# Side-chain edits to a minibinder against Succinivibrio FlaG

The target is the FlaG protein of Succinivibrio.

Target sequence: MSQFMDSVKLDQMNDIKQMLAPLNKIFSIATSSQIEIKLDTENQMVQFVSAKNSSKLHEISYKNKSPLGLIKSVMEEV

Starting binder sequence: MNEAEKLYALVKIFAKLARRVLKVAEKYKEEEEEEEEKEEIEEDAKELLKAIKKKMKKLLKEIGDDKMAKKLDKVDSPEDFKEALEEILN

Modelled complex:
């Protein structure tokens, strides 16, 4: 993959992280700090995990989603 | 923190999310040269902002802040939404 393509991918990942941060706070408040949102970049998944034991409760693939499309999908879980 | 304070905290966090969505959408539209792709970005952002607005309105009504909830209900453009978000966030 070209260096230019790698820079665009990194920039979009930062945008995803910036939008997921407030969503993670919303989930934390709503679940009394029992659920965290984590980003699995290797498998292109957003994971909802138990803060207690780190078990994966749910996940959403973003393999074929734009960053805004991914955030829309996460919002549907709130 | 009491219940009303908790609900206001949630409204502010949704407002921060909406502001970030607006910034990301504007960046992606500026980077795209194709008009069809710009329209797709705009529609994705519009749908997401509509969902965020709905959550914020529900929370504001639950708190009893009907004035701000009504103001959000009247928002129909990104510019109006941005202005309302800054009022909520200061």
């Amino acid at each position: 993959m070209s260096q230019f393509m790698d820079s665009v991918k990194l920039d979009q990942m930062n945008d995803i992280k910036q939008m997921l941060a407030p969503l993670n706070k919303i989930f934390s408040i709503a679940t009394s700090s029992q659920i965290e949102i984590k980003l699995d970049t290797e498998n292109q998944m957003v994971q909802f995990v138990s803060a207690k034991n780190s078990s994966k409760l749910h996940e959403i693939s973003y393999k074929n989603k734009s960053p805004l499309g991914l955030i829309k999908s996460v919002m549907e879980e709130v | 923190m009491n219940e009303a304070e908790k609900l206001y905290a949630l409204v502010k966090i949704f407002a921060k999310l909406a502001r970030r969505v607006l910034k990301v959408a504007e960046k992606y539209k500026e980077e795209e040269e194709e008009e069809e792709e710009k329209e797709e970005i705009e529609e994705d952002a519009k749908e997401l902002l509509k969902a965020i607005k709905k959550k914020m309105k529900k929370l504001l009504k639950e708190i009893g802040d009907d004035k701000m909830a009504k103001k959000l209900d009247k928002v129909d453009s990104p510019e109006d939404f941005k202005e309302a978000l800054e009022e909520i966030l200061n």

All structures and binding effects described here are inferred by computation rather than observed in experiments.

## 1. V21F+A45F

The edits V21F+A45F are predicted to make the binder bind far worse. In the starting design, V21 on the binder's first helix and A45 on its second only graze target L68, with V21 also near target M19. The variant has no reliable pose. Two aromatic rings may be too bulky where both helices approach L68, and neither is kept.

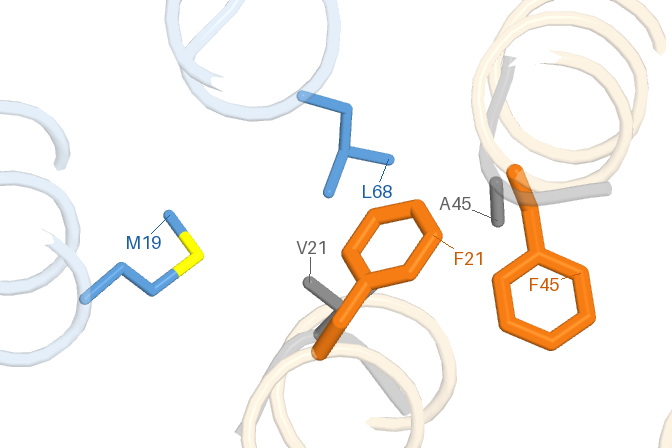
V21F+A45F beside target M19 and L68, with old side chains gray, new ones orange and target residues blue. Throughout, dashed lines are the polar contacts of just the one model drawn; only those that persist from model to model count as bonds in the text.

## 2. L10W+V24T

With L10W+V24T, affinity will probably decrease. On the first helix, L10 rests against target I26 and I29, whereas tryptophan meets I29 and A30. The more polar T24 retains valine's contact with target D15 but loses M19. Binder K6 leaves target I29 and binder R20 loses its hydrogen bond to the target Q18 backbone. These losses may outweigh a new hydrogen bond from binder D44 to target S66.

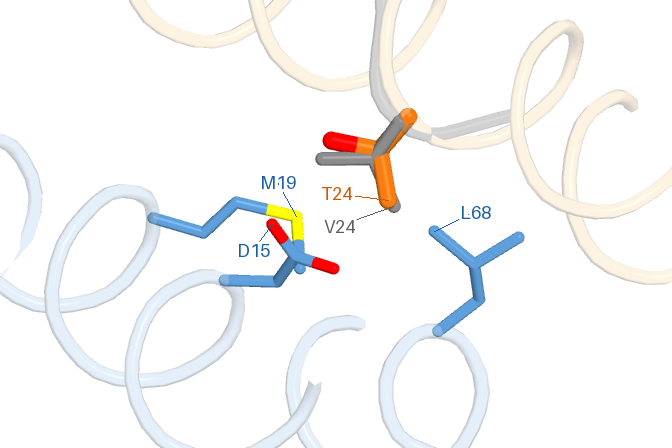
V24T with target D15, M19 and L68.

## 3. A25V+D44L

In predicted binding, the A25V+D44L variant is essentially unchanged. Both original residues lie at the margin of target L68. V25 now packs against it, as does binder Y28, while L44 on the second helix covers target L68, G69 and K72. The added nonpolar contact brings no evident benefit, so the starting design stands.

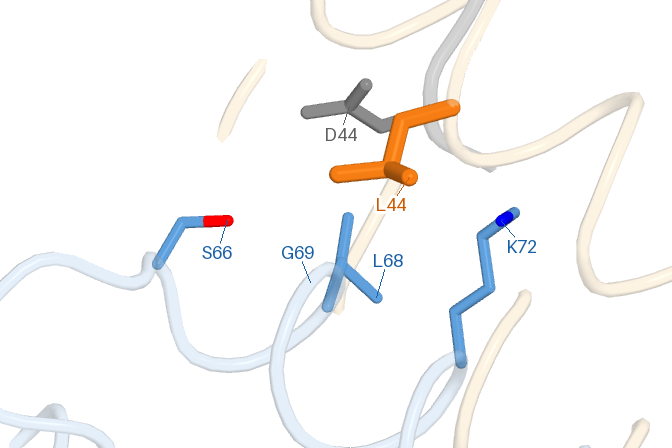
D44L with target S66, L68, G69 and K72.

## 4. L17A+V21I

L17A+V21I is expected to weaken binding. Binder L17, on the first helix, lies against a hydrophobic patch formed by target M19, P22, L23 and M75, and alanine reaches only P22. I21 gains packing on target M19 and I71, but binder F14 loses target M75 and binder K6 loses target I29. The enlarged neighbor apparently cannot make up for the missing leucine.

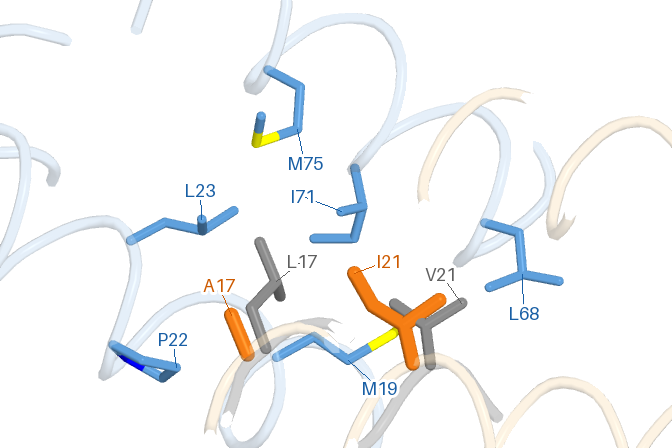
L17A+V21I with target M19, P22, L23, L68, I71 and M75.

## 5. F14L+I52R

With F14L+I52R, predicted affinity falls sharply. Binder F14 and I52 converge on target M75 from separate helices, and F14 also contacts target I26. No dependable pose emerges for the variant. Removing the ring and placing a charge beside the methionine could each disrupt this nonpolar cluster, and their effects cannot be separated.

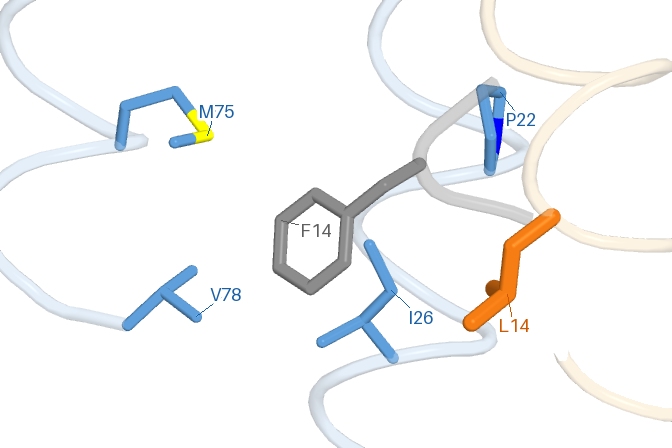
F14L with target P22, I26, M75 and V78, the variant overlaid on the earlier design's pose.

## 6. K27L+A45L

The K27L+A45L variant is impaired in modelled binding. Binder K27 forms salt bridges with target D11 and D15, an acidic patch with which leucine makes no lasting contact. L45 remains as peripheral to target L68 as alanine was, although binder V21 now packs on target M19. The lost charge pairing is a plausible cause, but added bulk at position 45 may contribute.

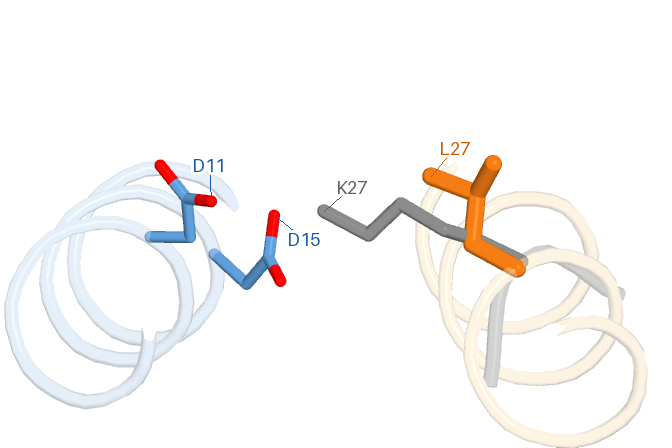
K27L with target D11 and D15.

## 7. V21I+E47Q

V21I+E47Q makes little difference to predicted binding. Like valine, I21 only brushes target M19 and L68. On the second helix, Q47 replaces glutamate's salt bridge to target K72 with a hydrogen bond, and binder D44 takes over the charge pairing. The pair is not adopted, but the tolerance of V21I here points to L17A as the likelier liability in round 4.

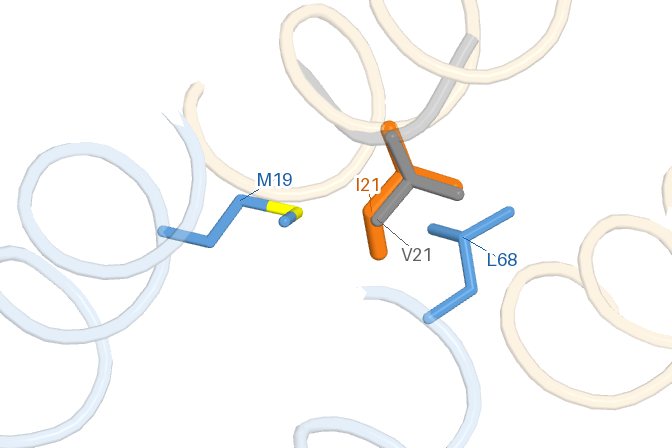
V21I with target M19 and L68.

## 8. R20K+Y28W

Given R20K+Y28W, affinity will probably stay about level. K20 packs and hydrogen-bonds with target Q18, whose backbone arginine had engaged. W28 preserves tyrosine's hydrogen bond to target D15 and contact with P67, and spreads onto Q12, I16 and L68. Meanwhile, binder E47 loses its salt bridge to target K72 and binder L48 leaves target M75, which may offset the larger ring's gains.

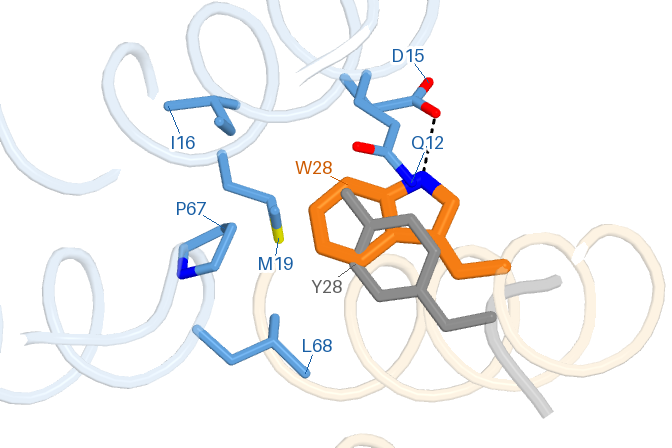
Y28W with target Q12, D15, I16, M19, P67 and L68.

## 9. Y28R+I41Q

Computed binding of the Y28R+I41Q variant is much as before. R28 trades tyrosine's hydrogen bond to target D15 and packing on P67 for salt bridges with D11 and D15. On the second helix, Q41 settles against target S66, whereas isoleucine merely skirted L68. Position 28 appears to accept either a ring or a positive charge, and the starting design is retained.

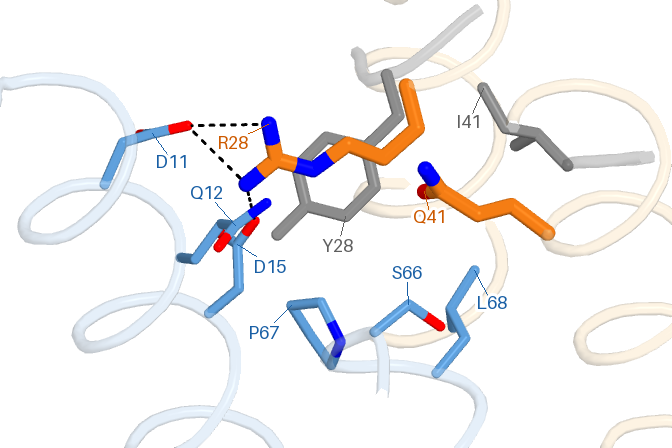
Y28R+I41Q with target D11, Q12, D15, S66, P67 and L68.

## 10. F14M+L17A

F14M+L17A is predicted to make binding much weaker. Together, binder F14 and L17 cover the target's hydrophobic surface from M19 to I26, along with M75. With a flexible chain replacing the ring and a methyl group replacing the leucine side chain, the pose becomes uncertain. The drop exceeds that of round 4, which also includes L17A, suggesting that F14 matters too.

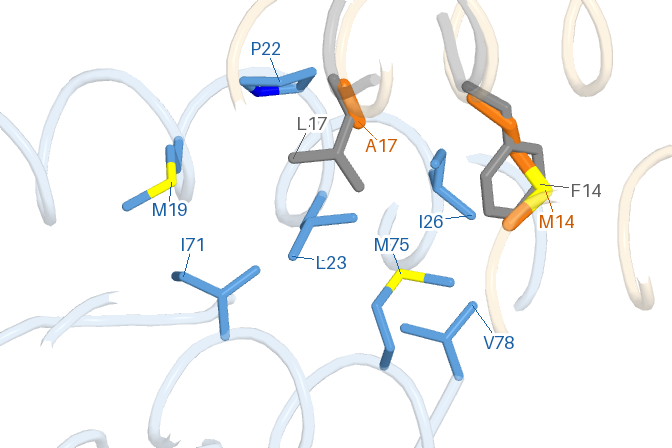
F14M+L17A with target M19, P22, L23, I26, I71, M75 and V78.

## 11. L10F+I13V

With L10F+I13V, affinity is expected to decline. F10 keeps leucine's partners, target I26 and I29, and V13 keeps isoleucine's, target P22, K25 and I26. Only the packing of binder K6 on target I29 disappears, so the contacts explain little. As in round 2, an aromatic residue at position 10 accompanies both that loss and a poorer outcome, hinting that a ring fits badly here.

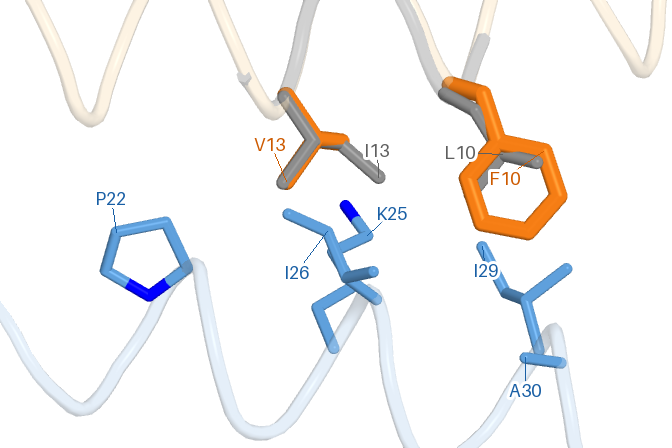
L10F+I13V with target P22, K25, I26, I29 and A30.

## 12. R20S+E31R

The R20S+E31R variant shows no clear change in predicted binding. Serine gives up arginine's hydrogen bond to the target Q18 backbone and scarcely reaches Q18 or M19. Farther along the first helix, E31 sits near the like charge of target D11, and arginine turns this into a salt bridge. The effects may cancel or both be small, and neither edit is kept.

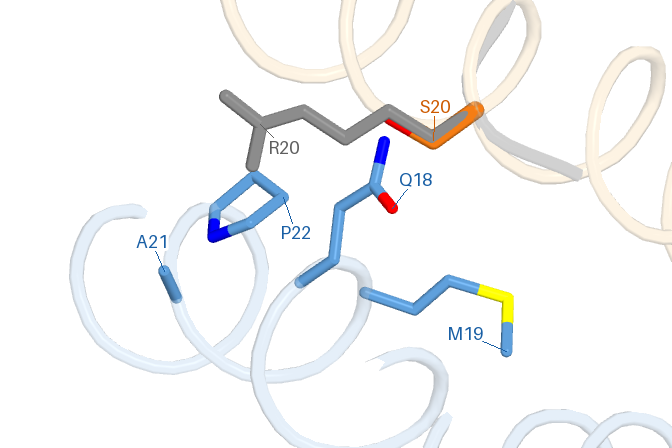
R20S with target Q18, M19, A21 and P22.

## 13. L10M+D44E

L10M+D44E is predicted to strengthen binding. M10 keeps leucine's contact with target I29 but releases I26. E44, a methylene longer than the barely engaged aspartate, hydrogen-bonds to target S66 and packs on L68. Binder R20 and Y28 gain packing on target M19 and Q12, respectively, while the binder's R20 backbone-directed hydrogen bond, I13 contact with target K25 and E47 salt bridge lapse. Glutamate's reach and methionine's flexibility could each help. The pair is carried forward as the best design so far.

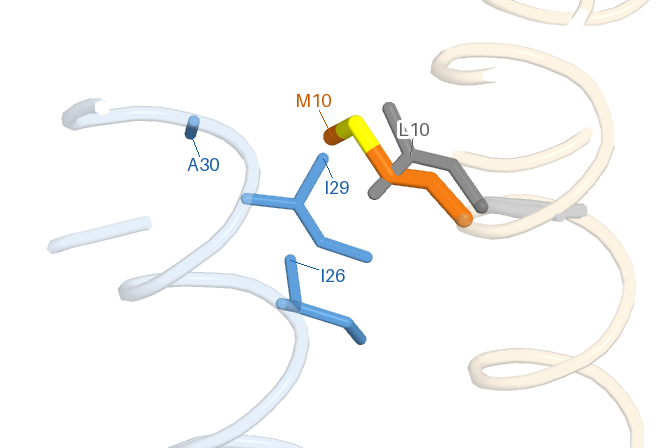
L10M with target I26, I29 and A30.

## 14. A25R+E44K

Adding A25R+E44K will probably leave affinity near that of the best design so far. R25 finds no steady partner, where alanine lightly touched target L68. K44 loses glutamate's hydrogen bond to target S66 and most of its contact with L68. The pair is not kept, but its neutrality cautions against crediting the previous gain to E44's contacts alone.

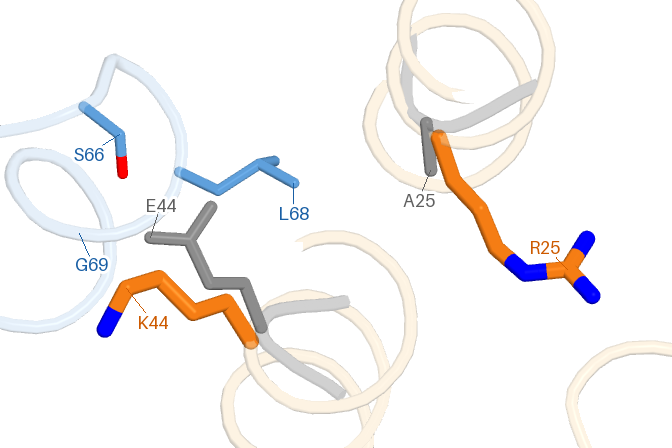
A25R+E44K with target S66, L68 and G69.

## 15. I13Q+K27R

In modelled binding, the I13Q+K27R variant is improved. Q13 maintains isoleucine's packing on target P22 and I26 and recovers K25, where a long side chain with a polar tip may suit the lysine. R27 retains the salt bridge to target D15, though not D11. Binder L17 gains target I71, binder R20 again hydrogen-bonds to the target Q18 backbone, and binder E31 no longer lies close to target D11. The recently gained packing on target M19 and Q12 is lost. Neither edit can take sole credit, and both join the best design so far.

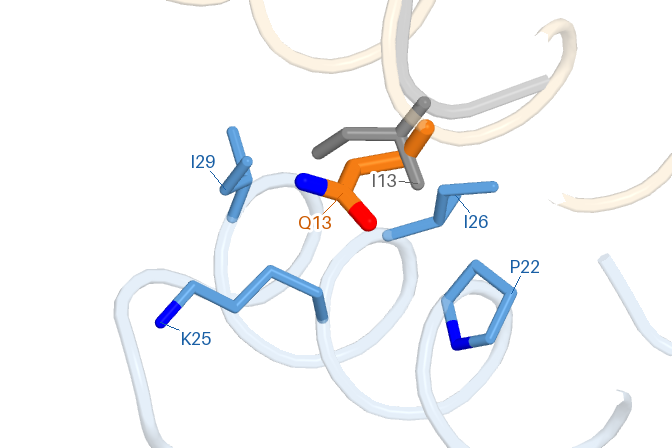
I13Q with target P22, K25, I26 and I29.

## 16. E47D+L48K

E47D+L48K is predicted to weaken binding severely. Binder E47 is by now only marginally in touch with target K72, and the shorter aspartate has no stable contact. Binder L48 packs on target L68, I71 and K72, whereas lysine loses I71 and brings a like charge toward K72. The pose shifts, breaking the hydrogen bonds of binder R20 and K55 to the target backbone at Q18 and V78. Charge at this largely nonpolar site is the likelier cause, and the pair is discarded.

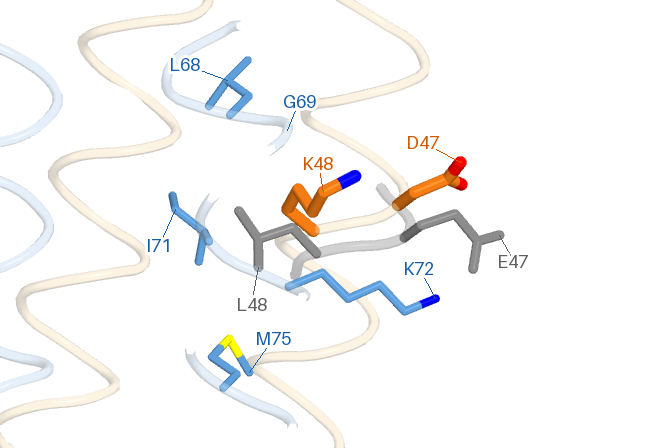
E47D+L48K with target L68, G69, I71, K72 and M75.

## What the predictions favor

The best design overall comes from round 15 and carries L10M+I13Q+K27R+D44E. It is predicted to bind better than the starting design, with a confidently modelled interface.

Final binder sequence: MNEAEKLYAMVKQFAKLARRVLKVAERYKEEEEEEEEKEEIEEEAKELLKAIKKKMKKLLKEIGDDKMAKKLDKVDSPEDFKEALEEILN

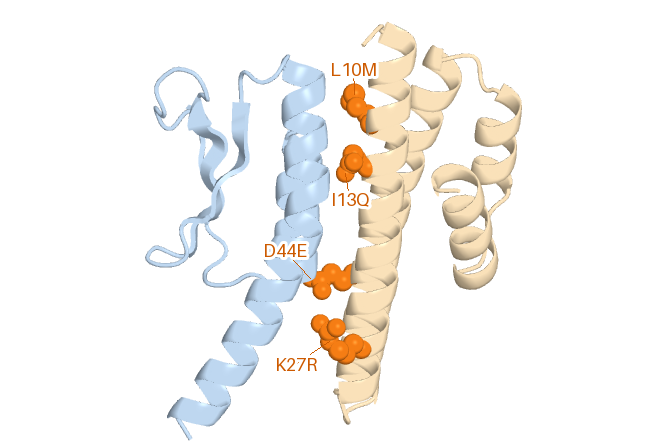
The final complex, with the target pale blue, the binder pale orange and side chains that differ from the start shown as orange spheres.

Because every round changes a pair of residues, preferences at single positions remain inferences. The predictions favor a hydrophobic center, with aromatic F14 and aliphatic L17, L48 and I52 on the binder covering target M19, P22, L23, I26, L68, I71 and M75. Binder V24 extends the contact with M19.

Around this center, they favor a positive residue at binder position 27 facing target D15, a flexible nonpolar chain at 10 against target I29, and glutamine at 13 beside target K25. Glutamate at 44 fits target S66 and L68, although other side chains are tolerated there. Binder positions 20, 25 and 28 also accept varied chemistry, and extra contacts alone do not assure better predicted binding.

The changes to avoid are replacing F14, shortening L17, placing positive charge at 48 or 52, removing it from 27, adding a ring at 10, and crowding target L68 with rings at 21 and 45.